An arginine projects from a helix of the target, offering a binder both a positive charge and hydrogen-bond donors, with a patch of leucines close by. The target is a bacterial mRNA interferase toxin of the RelE/StbE family, from a type II toxin-antitoxin system, and the binder is a nanobody of 116 residues. All structures and binding outcomes here are computed predictions, and none comes from an assay.

Target sequence: MKKKYIFSLTKNAEKQLADLEKDIRKRILKKLHFFQRQEDPLSSAKPLSHINAYRFRVGDYRIIVAKKDSNQLVILIVLKIGHRRDVYENFN

Starting nanobody: EVQLVESGGGLVQPGRSLTLSCAASGFTIGLLKMGWYRQAPGKQRELVAAISNYGTKYADSVKGRFTISRDNAKNSIYLQMNSLRPEDTALYYCAASDYGDTPDYWGQGTQVTVSS

Predicted starting complex, target first:
């Protein structure tokens, strides 16, 4: 029996989505919905081990998540959404 | 496709309570900003309440009387309406947004009528 995955948008991520063009927002949200339904969503992500995060890719855009694991649920906390040129700025 | 279906409307007396439900299908509501809107005859649709991961927002006219809630397991949102007044009479719509300025998806609405 496999754990259920869900994405949870942070306030920063919701704001970043709101700042994107409509077609791009829709593509990203549809892709997050698609990843969430996969058997292992993290198999579609690149580990960013130096910051303990994972990166999903949607075209030229990147989605940075942190993993929070519990008994029956894995929460993928969406930290940042942005263009590949900009998304890694201001990581500490 | 995202589909939203409202239920729970009806005729109630002033001062009474009513709970509206909205079931969503085709998309997980946890990824969307959800809300309730209403439209009285001859008026424009207005926001009643909205909910996201960060909390809730209410129109001034309903603060303290109405409560929006979300159940991600049932992929549904609710509107608890207390202390109903005749001016709350309207067609109530469930709506979903991909975080733009206006909702992208709408239900067909459920009628709430508050009358003696």
């Amino acid at each position: 029996m496999k754990k259920k995955y869900i994405f949870s948008l942070t306030k920063n991520a919701e704001k970043q989505l709101a700042d994107l063009e409509k077609d791009i927002r829709k593509r990203i949200l549809k892709k997050l919905h698609f990843f969430q339904r996969q058997e292992d969503p993290l198999s579609s992500a690149k580990p960013l081990s130096h910051i303990n995060a994972y990166r999903f890719r949607v075209g030229d855009y990147r989605i940075i998540v942190a993993k929070k694991d519990s008994n029956q649920l894995v929460i993928l906390i969406v930290l940042k959404i942005g263009h590949r040129r900009d998304v890694y700025e201001n990581f500490n | 496709e995202v589909q939203l279906v409202e239920s729970g409307g009806g005729l109630v007396q002033p001062g009474r309570s009513l709970t509206l439900s909205c079931a969503a299908s085709g998309f997980t509501i946890g990824l969307l900003k959800m809300g309730w809107y209403r439209q009285a005859p001859g008026k424009q649709r207005e926001l009643v309440a909205a909910i996201s991961n960060y909390g809730t927002k209410y129109a001034d006219s309903v603060k303290g009387r109405f409560t929006i809630s979300r159940d991600n397991a049932k992929n549904s949102i609710y509107l608890q309406m207390n202390s109903l007044r005749p001016e709350d009479t309207a067609l109530y719509y469930c709506a979903a947004s991909d975080y733009g300025d206006t909702p992208d998806y709408w239900g067909q609405g459920t009628q709430v009528t508050v009358s003696s």

Residues are numbered sequentially along each chain, without an antibody scheme. At the start, the binder's CDR1 loop lies against target Leu29, Lys30, Leu32 and His33, and CDR2 reaches target Thr10 and Lys11. CDR3 forms salt bridges with target Lys22 and with that arginine, Arg25, and sets a tyrosine against the leucines.

## Trial 1: Tyr99→Ile

Swap in Tyr99→Ile and the nanobody is predicted to end up a far weaker binder. In CDR3, Tyr99 rests against target Leu9, Glu14, Leu17, Ala18 and Leu29, a mostly nonpolar surface. With isoleucine, no reliable bound arrangement emerges. Isoleucine is hydrophobic but short and branched, so it probably cannot span the surface that the ring covers. The starting design remains the running best.

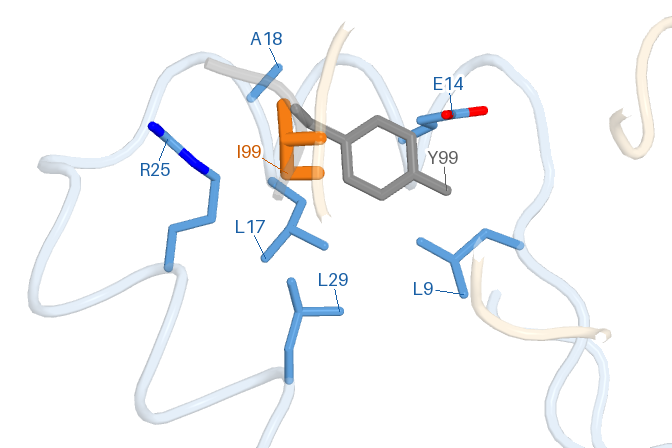
Tyr99→Ile, with the old side chain in gray, the new one in orange, and target residues including Leu9, Leu17 and Leu29 in blue. Throughout, dashed lines are the polar contacts of just the one model drawn; only those that persist from model to model count as bonds in the text.

## Trial 2: Gly30→Asn

Against the target, the Gly30→Asn variant is predicted to perform better than the running best. Gly30, in CDR1, has no lasting contact with the target. Asparagine leans on target Ile6 and hydrogen-bonds to Gln36 and the backbone of Phe7, while the binder's framework residue Asn72 also gains contact with Ile6. An amide can both donate and accept hydrogen bonds, which plausibly suits a place where strand backbone lies near a polar side chain. Asn30 is carried forward.

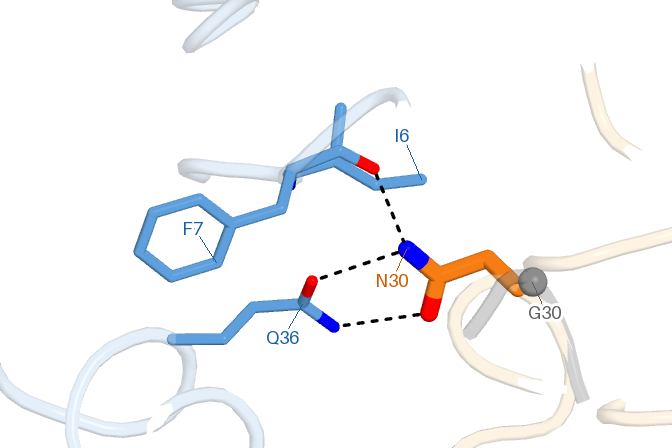
Gly30→Asn beside target Ile6, Phe7 and Gln36.

## Trial 3: Tyr99→Arg

Against the running best, Tyr99→Arg likely loses on predicted binding, and by a wide margin. The tyrosine's packing around target Leu9, Leu17 and Leu29 gives way to a complex that cannot be modelled with confidence. Arginine has the reach that isoleucine lacks, but placing its charge among leucines is probably costly, even with target Glu14 nearby. Tyr99 stays.

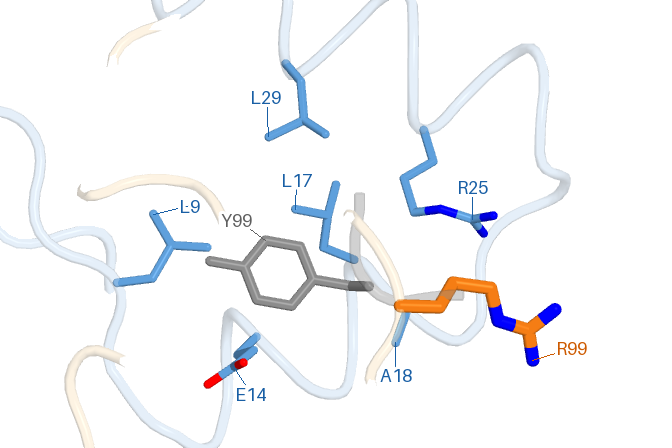
Tyr99→Arg among target Leu9, Glu14, Leu17, Arg25 and Leu29.

## Trial 4: Gly100→Glu

The computed effect of Gly100→Glu on binding is strongly negative. Gly100, in CDR3, only grazes target Arg25, whereas glutamate lies against Lys22 and Arg25 and forms a salt bridge with the latter. These contacts look favorable and do not explain the loss. The loop may need glycine's small size or backbone freedom, and Gly100 is kept.

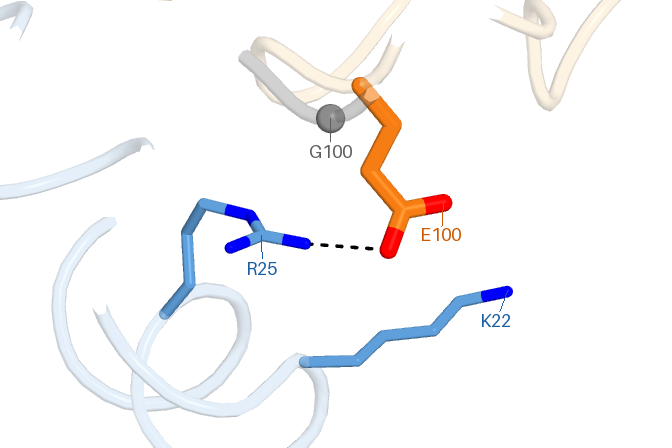
Gly100→Glu next to target Lys22 and Arg25.

## Trial 5: Ser52→Thr

Modelling suggests that, upon Ser52→Thr, the binder roughly retains its affinity for the target. Ser52, in CDR2, hydrogen-bonds to target Glu14. Threonine keeps the hydroxyl and the bond and adds packing against Glu14, but binder Asn53 loses its backbone hydrogen bond to the same residue. The changes may offset each other, or each may matter little. The running best keeps serine.

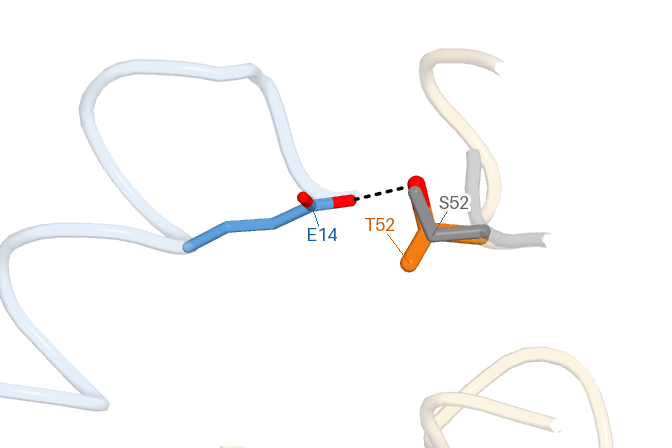
Ser52→Thr beside target Glu14.

## Trial 6: Gly100→Trp

Predicted affinity after Gly100→Trp stands far below that of the running best. Where glycine just brushes target Arg25, the largest side chain leaves the binder without a dependable placement. Together with the glutamate result, this suggests a restriction on space or loop shape that applies to charged and aromatic side chains alike. The replacement is dropped.

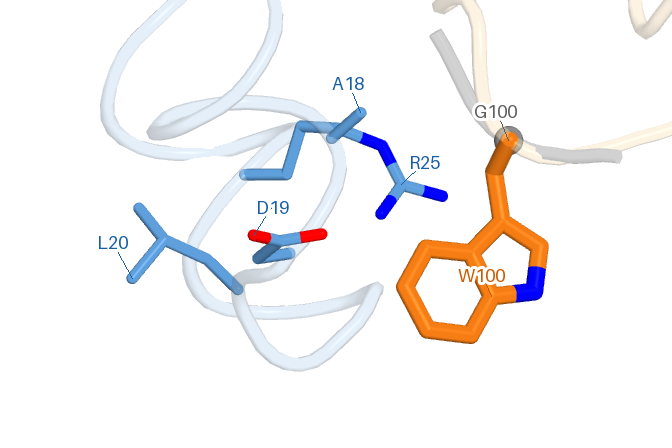
Gly100→Trp with target Ala18, Asp19, Leu20 and Arg25.

## Trial 7: Phe27→Trp

Swap in Phe27→Trp and the nanobody ends up a weaker binder in the prediction. Phe27, in CDR1, sits against target Leu29, Lys30 and His33. Tryptophan holds on to Leu29 and Lys30 but loses His33. Binder Thr28 also gives up its backbone hydrogen bond to target His33, and binder Asn72 leaves target Ile6. The larger ring seems to shift the loop, so being aromatic is apparently not enough. Phe27 stays.

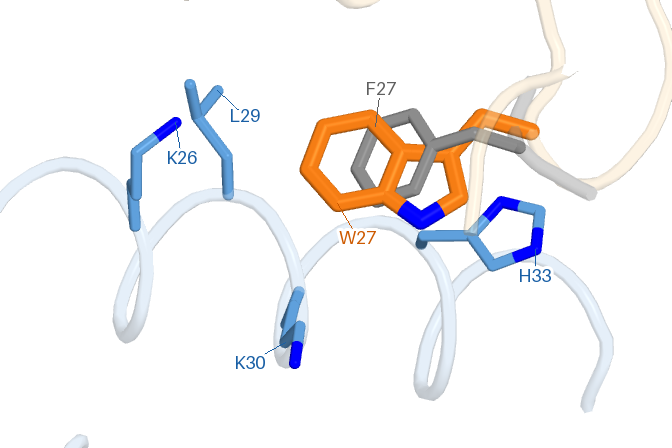
Phe27→Trp alongside target Lys26, Leu29, Lys30 and His33.

## Trial 8: Leu31→Gln

Against the target, the Leu31→Gln variant is expected to perform far worse than the running best. Leu31, in CDR1, nestles against target Leu32 and His33, while the glutamine variant finds no convincing way to sit on the target. The side chains are broadly similar in size, so the likely problem is a polar amide in a place suited to hydrocarbon. Leucine is retained.

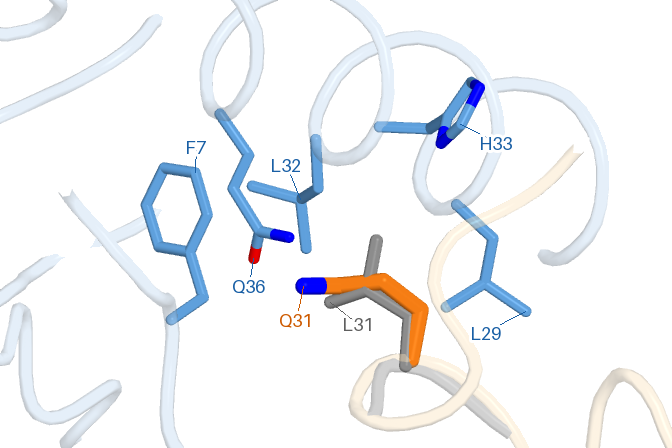
Leu31→Gln, with the variant overlaid on the earlier design's pose, near target Phe7, Leu29, Leu32, His33 and Gln36.

## Trial 9: Leu31→Ser

Against the running best, Leu31→Ser likely loses heavily on modelled binding. Once more, removing the leucine that meets target Leu32 and His33 leaves the bound structure uncertain. Serine is both polar and short. That polar residues of different lengths fare so badly points to a need for nonpolar bulk, and Leu31 stays.

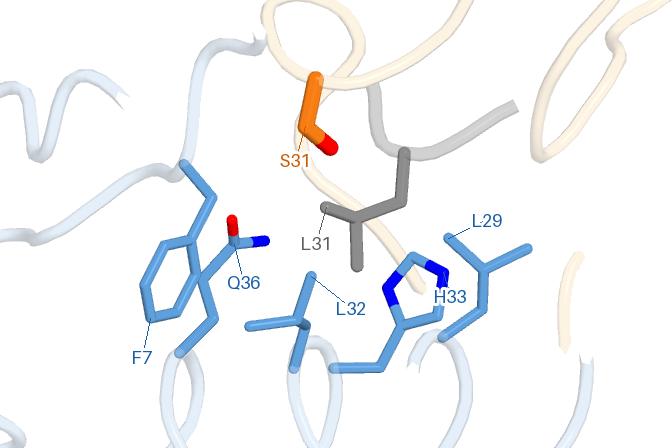
Leu31→Ser with target residues including Leu29, Leu32 and His33.

## Trial 10: Asn30→Ile

The predicted effect of Asn30→Ile on binding is negative. Isoleucine still touches target Ile6, but its side chain cannot hydrogen-bond to Gln36 or the Phe7 backbone. Elsewhere, binder Asn53 loses its backbone bond to target Glu14, and binder Asn72 its contact with Ile6. Asparagine's advantage therefore probably owes more to its polar bonds than to filling space. Asn30 remains.

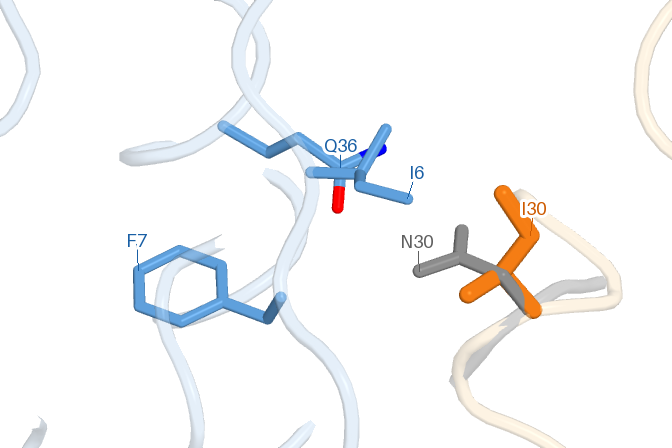
Asn30→Ile beside target Ile6, Phe7 and Gln36.

## Trial 11: Gly100→Asn

Modelling suggests that, upon Gly100→Asn, the binder loses affinity for the target. Asparagine makes fuller contact with target Arg25 than glycine does, and binder Asp98 gains contact with target Leu29. Farther off, however, binder Asn53 loses its backbone bond to target Glu14, and binder Asn72 parts from target Ile6. The penalty is milder than with glutamate or tryptophan, but it fits the idea that a side chain here disturbs how the binder sits. Glycine is kept.

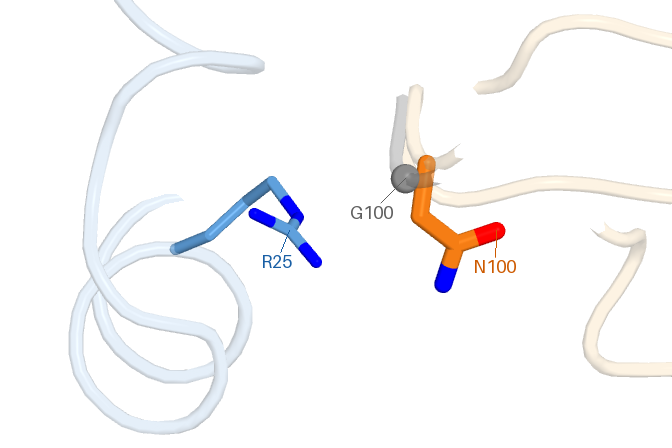
Gly100→Asn next to target Arg25.

## Trial 12: Tyr99→Lys

Computed affinity after Tyr99→Lys stands far below that of the running best. Without the ring against target Leu9, Leu17 and Leu29, there is again no trustworthy model of the complex. Lysine is slender, flexible and charged. Like isoleucine and arginine it lacks a broad aromatic face, which may be what this surface needs. Tyr99 stays.

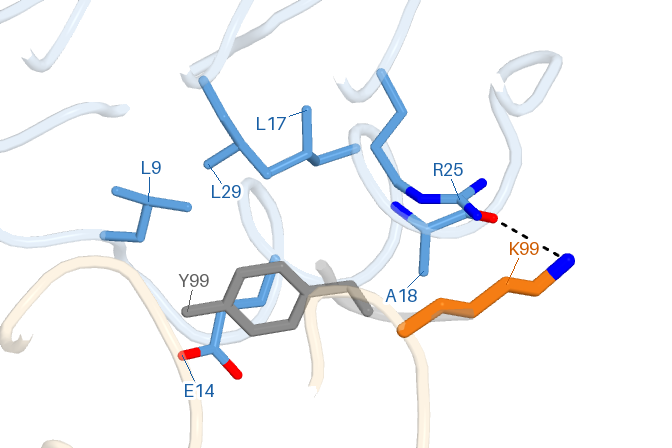
Tyr99→Lys among target Leu9, Glu14, Leu17, Ala18 and Leu29.

## Trial 13: Leu31→Ile

Swap in Leu31→Ile and the nanobody is expected to end up a weaker binder. Isoleucine keeps the contacts with target Leu32 and His33 and adds Leu9 and Leu29, yet binder Asn30 and Asn72 both stop packing against target Ile6. Staying nonpolar costs less than turning polar, but branching next to the backbone may nudge CDR1 out of position. Touching more residues need not mean fitting better, and leucine is retained.

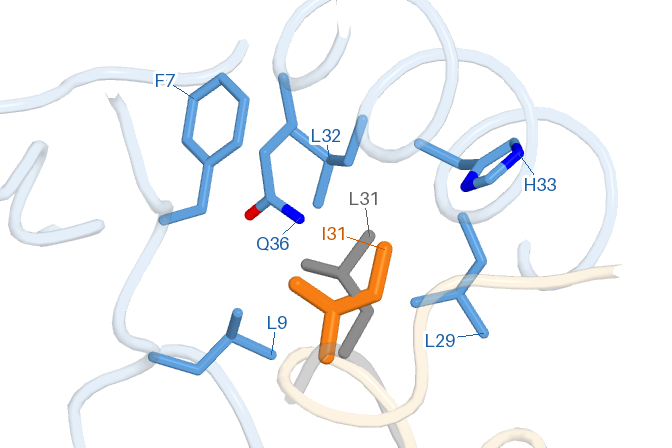
Leu31→Ile with target residues including Leu9, Leu29, Leu32 and His33.

## Trial 14: Ser52→Leu

Against the running best, Ser52→Leu likely ties on predicted binding. Leucine gives up serine's hydrogen bond to target Glu14 and makes only glancing contact with it, and binder Asn53 loses its backbone bond there too. These bonds appear to contribute little, perhaps because water can satisfy the glutamate about as well. The running best is unchanged.

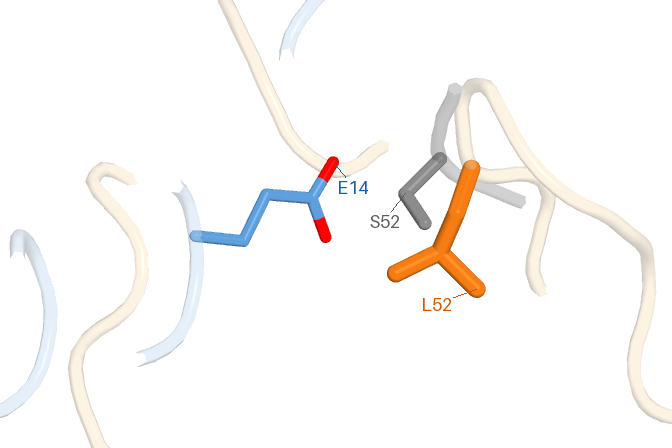
Ser52→Leu beside target Glu14.

## Trial 15: Asp98→Tyr

The modelled effect of Asp98→Tyr on binding is positive. In CDR3, Asp98 forms a salt bridge and a backbone hydrogen bond with target Arg25 and rests against Lys26. Tyrosine forfeits the salt bridge, keeps the backbone bond and the Lys26 contact, and extends onto target Leu29. Its neighbor in the binder, Tyr99, loses contact with target Ala18.

A plausible reading is that a ring covering leucine and the hydrocarbon stem of lysine is worth more here than an ion pair, whose partners must shed water to meet. Tyr98 joins Asn30 in the running best.

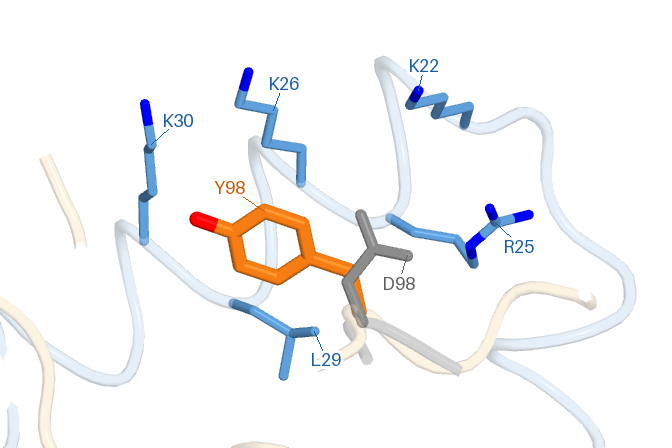
Asp98→Tyr alongside target Lys22, Arg25, Lys26, Leu29 and Lys30.

## Trial 16: Ser52→Thr

Predicted affinity after Ser52→Thr, now made with Tyr98 in place, stands about level with that of the running best. Threonine again keeps the hydrogen bond to target Glu14 and adds packing against it, this time without costing binder Asn53 its backbone bond. The extra methyl group thus seems to offer little in itself. Ser52 stays.

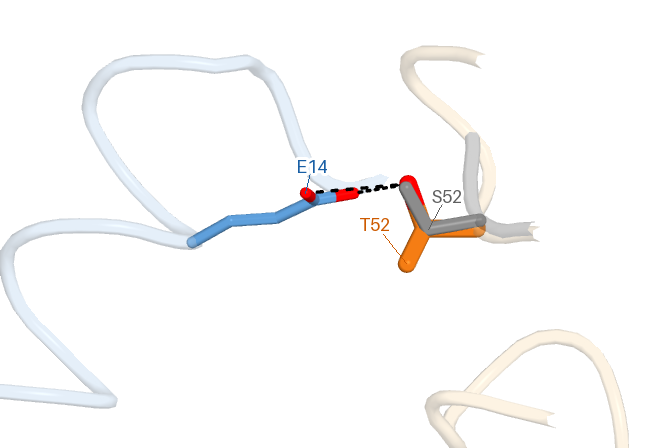
Ser52→Thr shown with target Glu14.

## The final design and its interface

The best design overall carries Gly30→Asn/Asp98→Tyr. It is predicted to bind far better than the starting nanobody, and its interface is modelled with confidence.

Final sequence: EVQLVESGGGLVQPGRSLTLSCAASGFTINLLKMGWYRQAPGKQRELVAAISNYGTKYADSVKGRFTISRDNAKNSIYLQMNSLRPEDTALYYCAASYYGDTPDYWGQGTQVTVSS

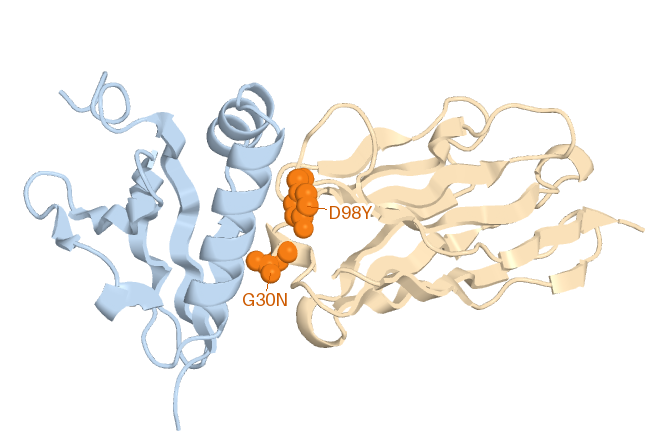
The whole final complex, with the target in pale blue, the binder in pale orange, and the side chains from Gly30→Asn/Asp98→Tyr as orange spheres.

The predictions favor a binder that covers the target's leucine-rich face with CDR1 and CDR3. In CDR3, that means tyrosine at 99 over target Leu9, Leu17 and Leu29, tyrosine at 98 against target Lys26 and Leu29 with its backbone bonded to Arg25, and glycine at 100. In CDR1, they favor phenylalanine at 27 and leucine at 31, nonpolar side chains fitted around target His33. At 30 they favor a small amide that can bond to target Gln36 and the Phe7 backbone. Binder position 52 is tolerant, accepting serine, threonine or leucine about equally.

The same predictions argue against charged or branched aliphatic residues at binder position 99, added side chains at 100, polar or β-branched residues at 31, a larger ring at 27, and a purely nonpolar side chain at 30. Charge pairing with target Arg25 is a poor guide on its own: predicted binding falls with the replacement that adds such a salt bridge and rises with the one that trades it for aromatic packing.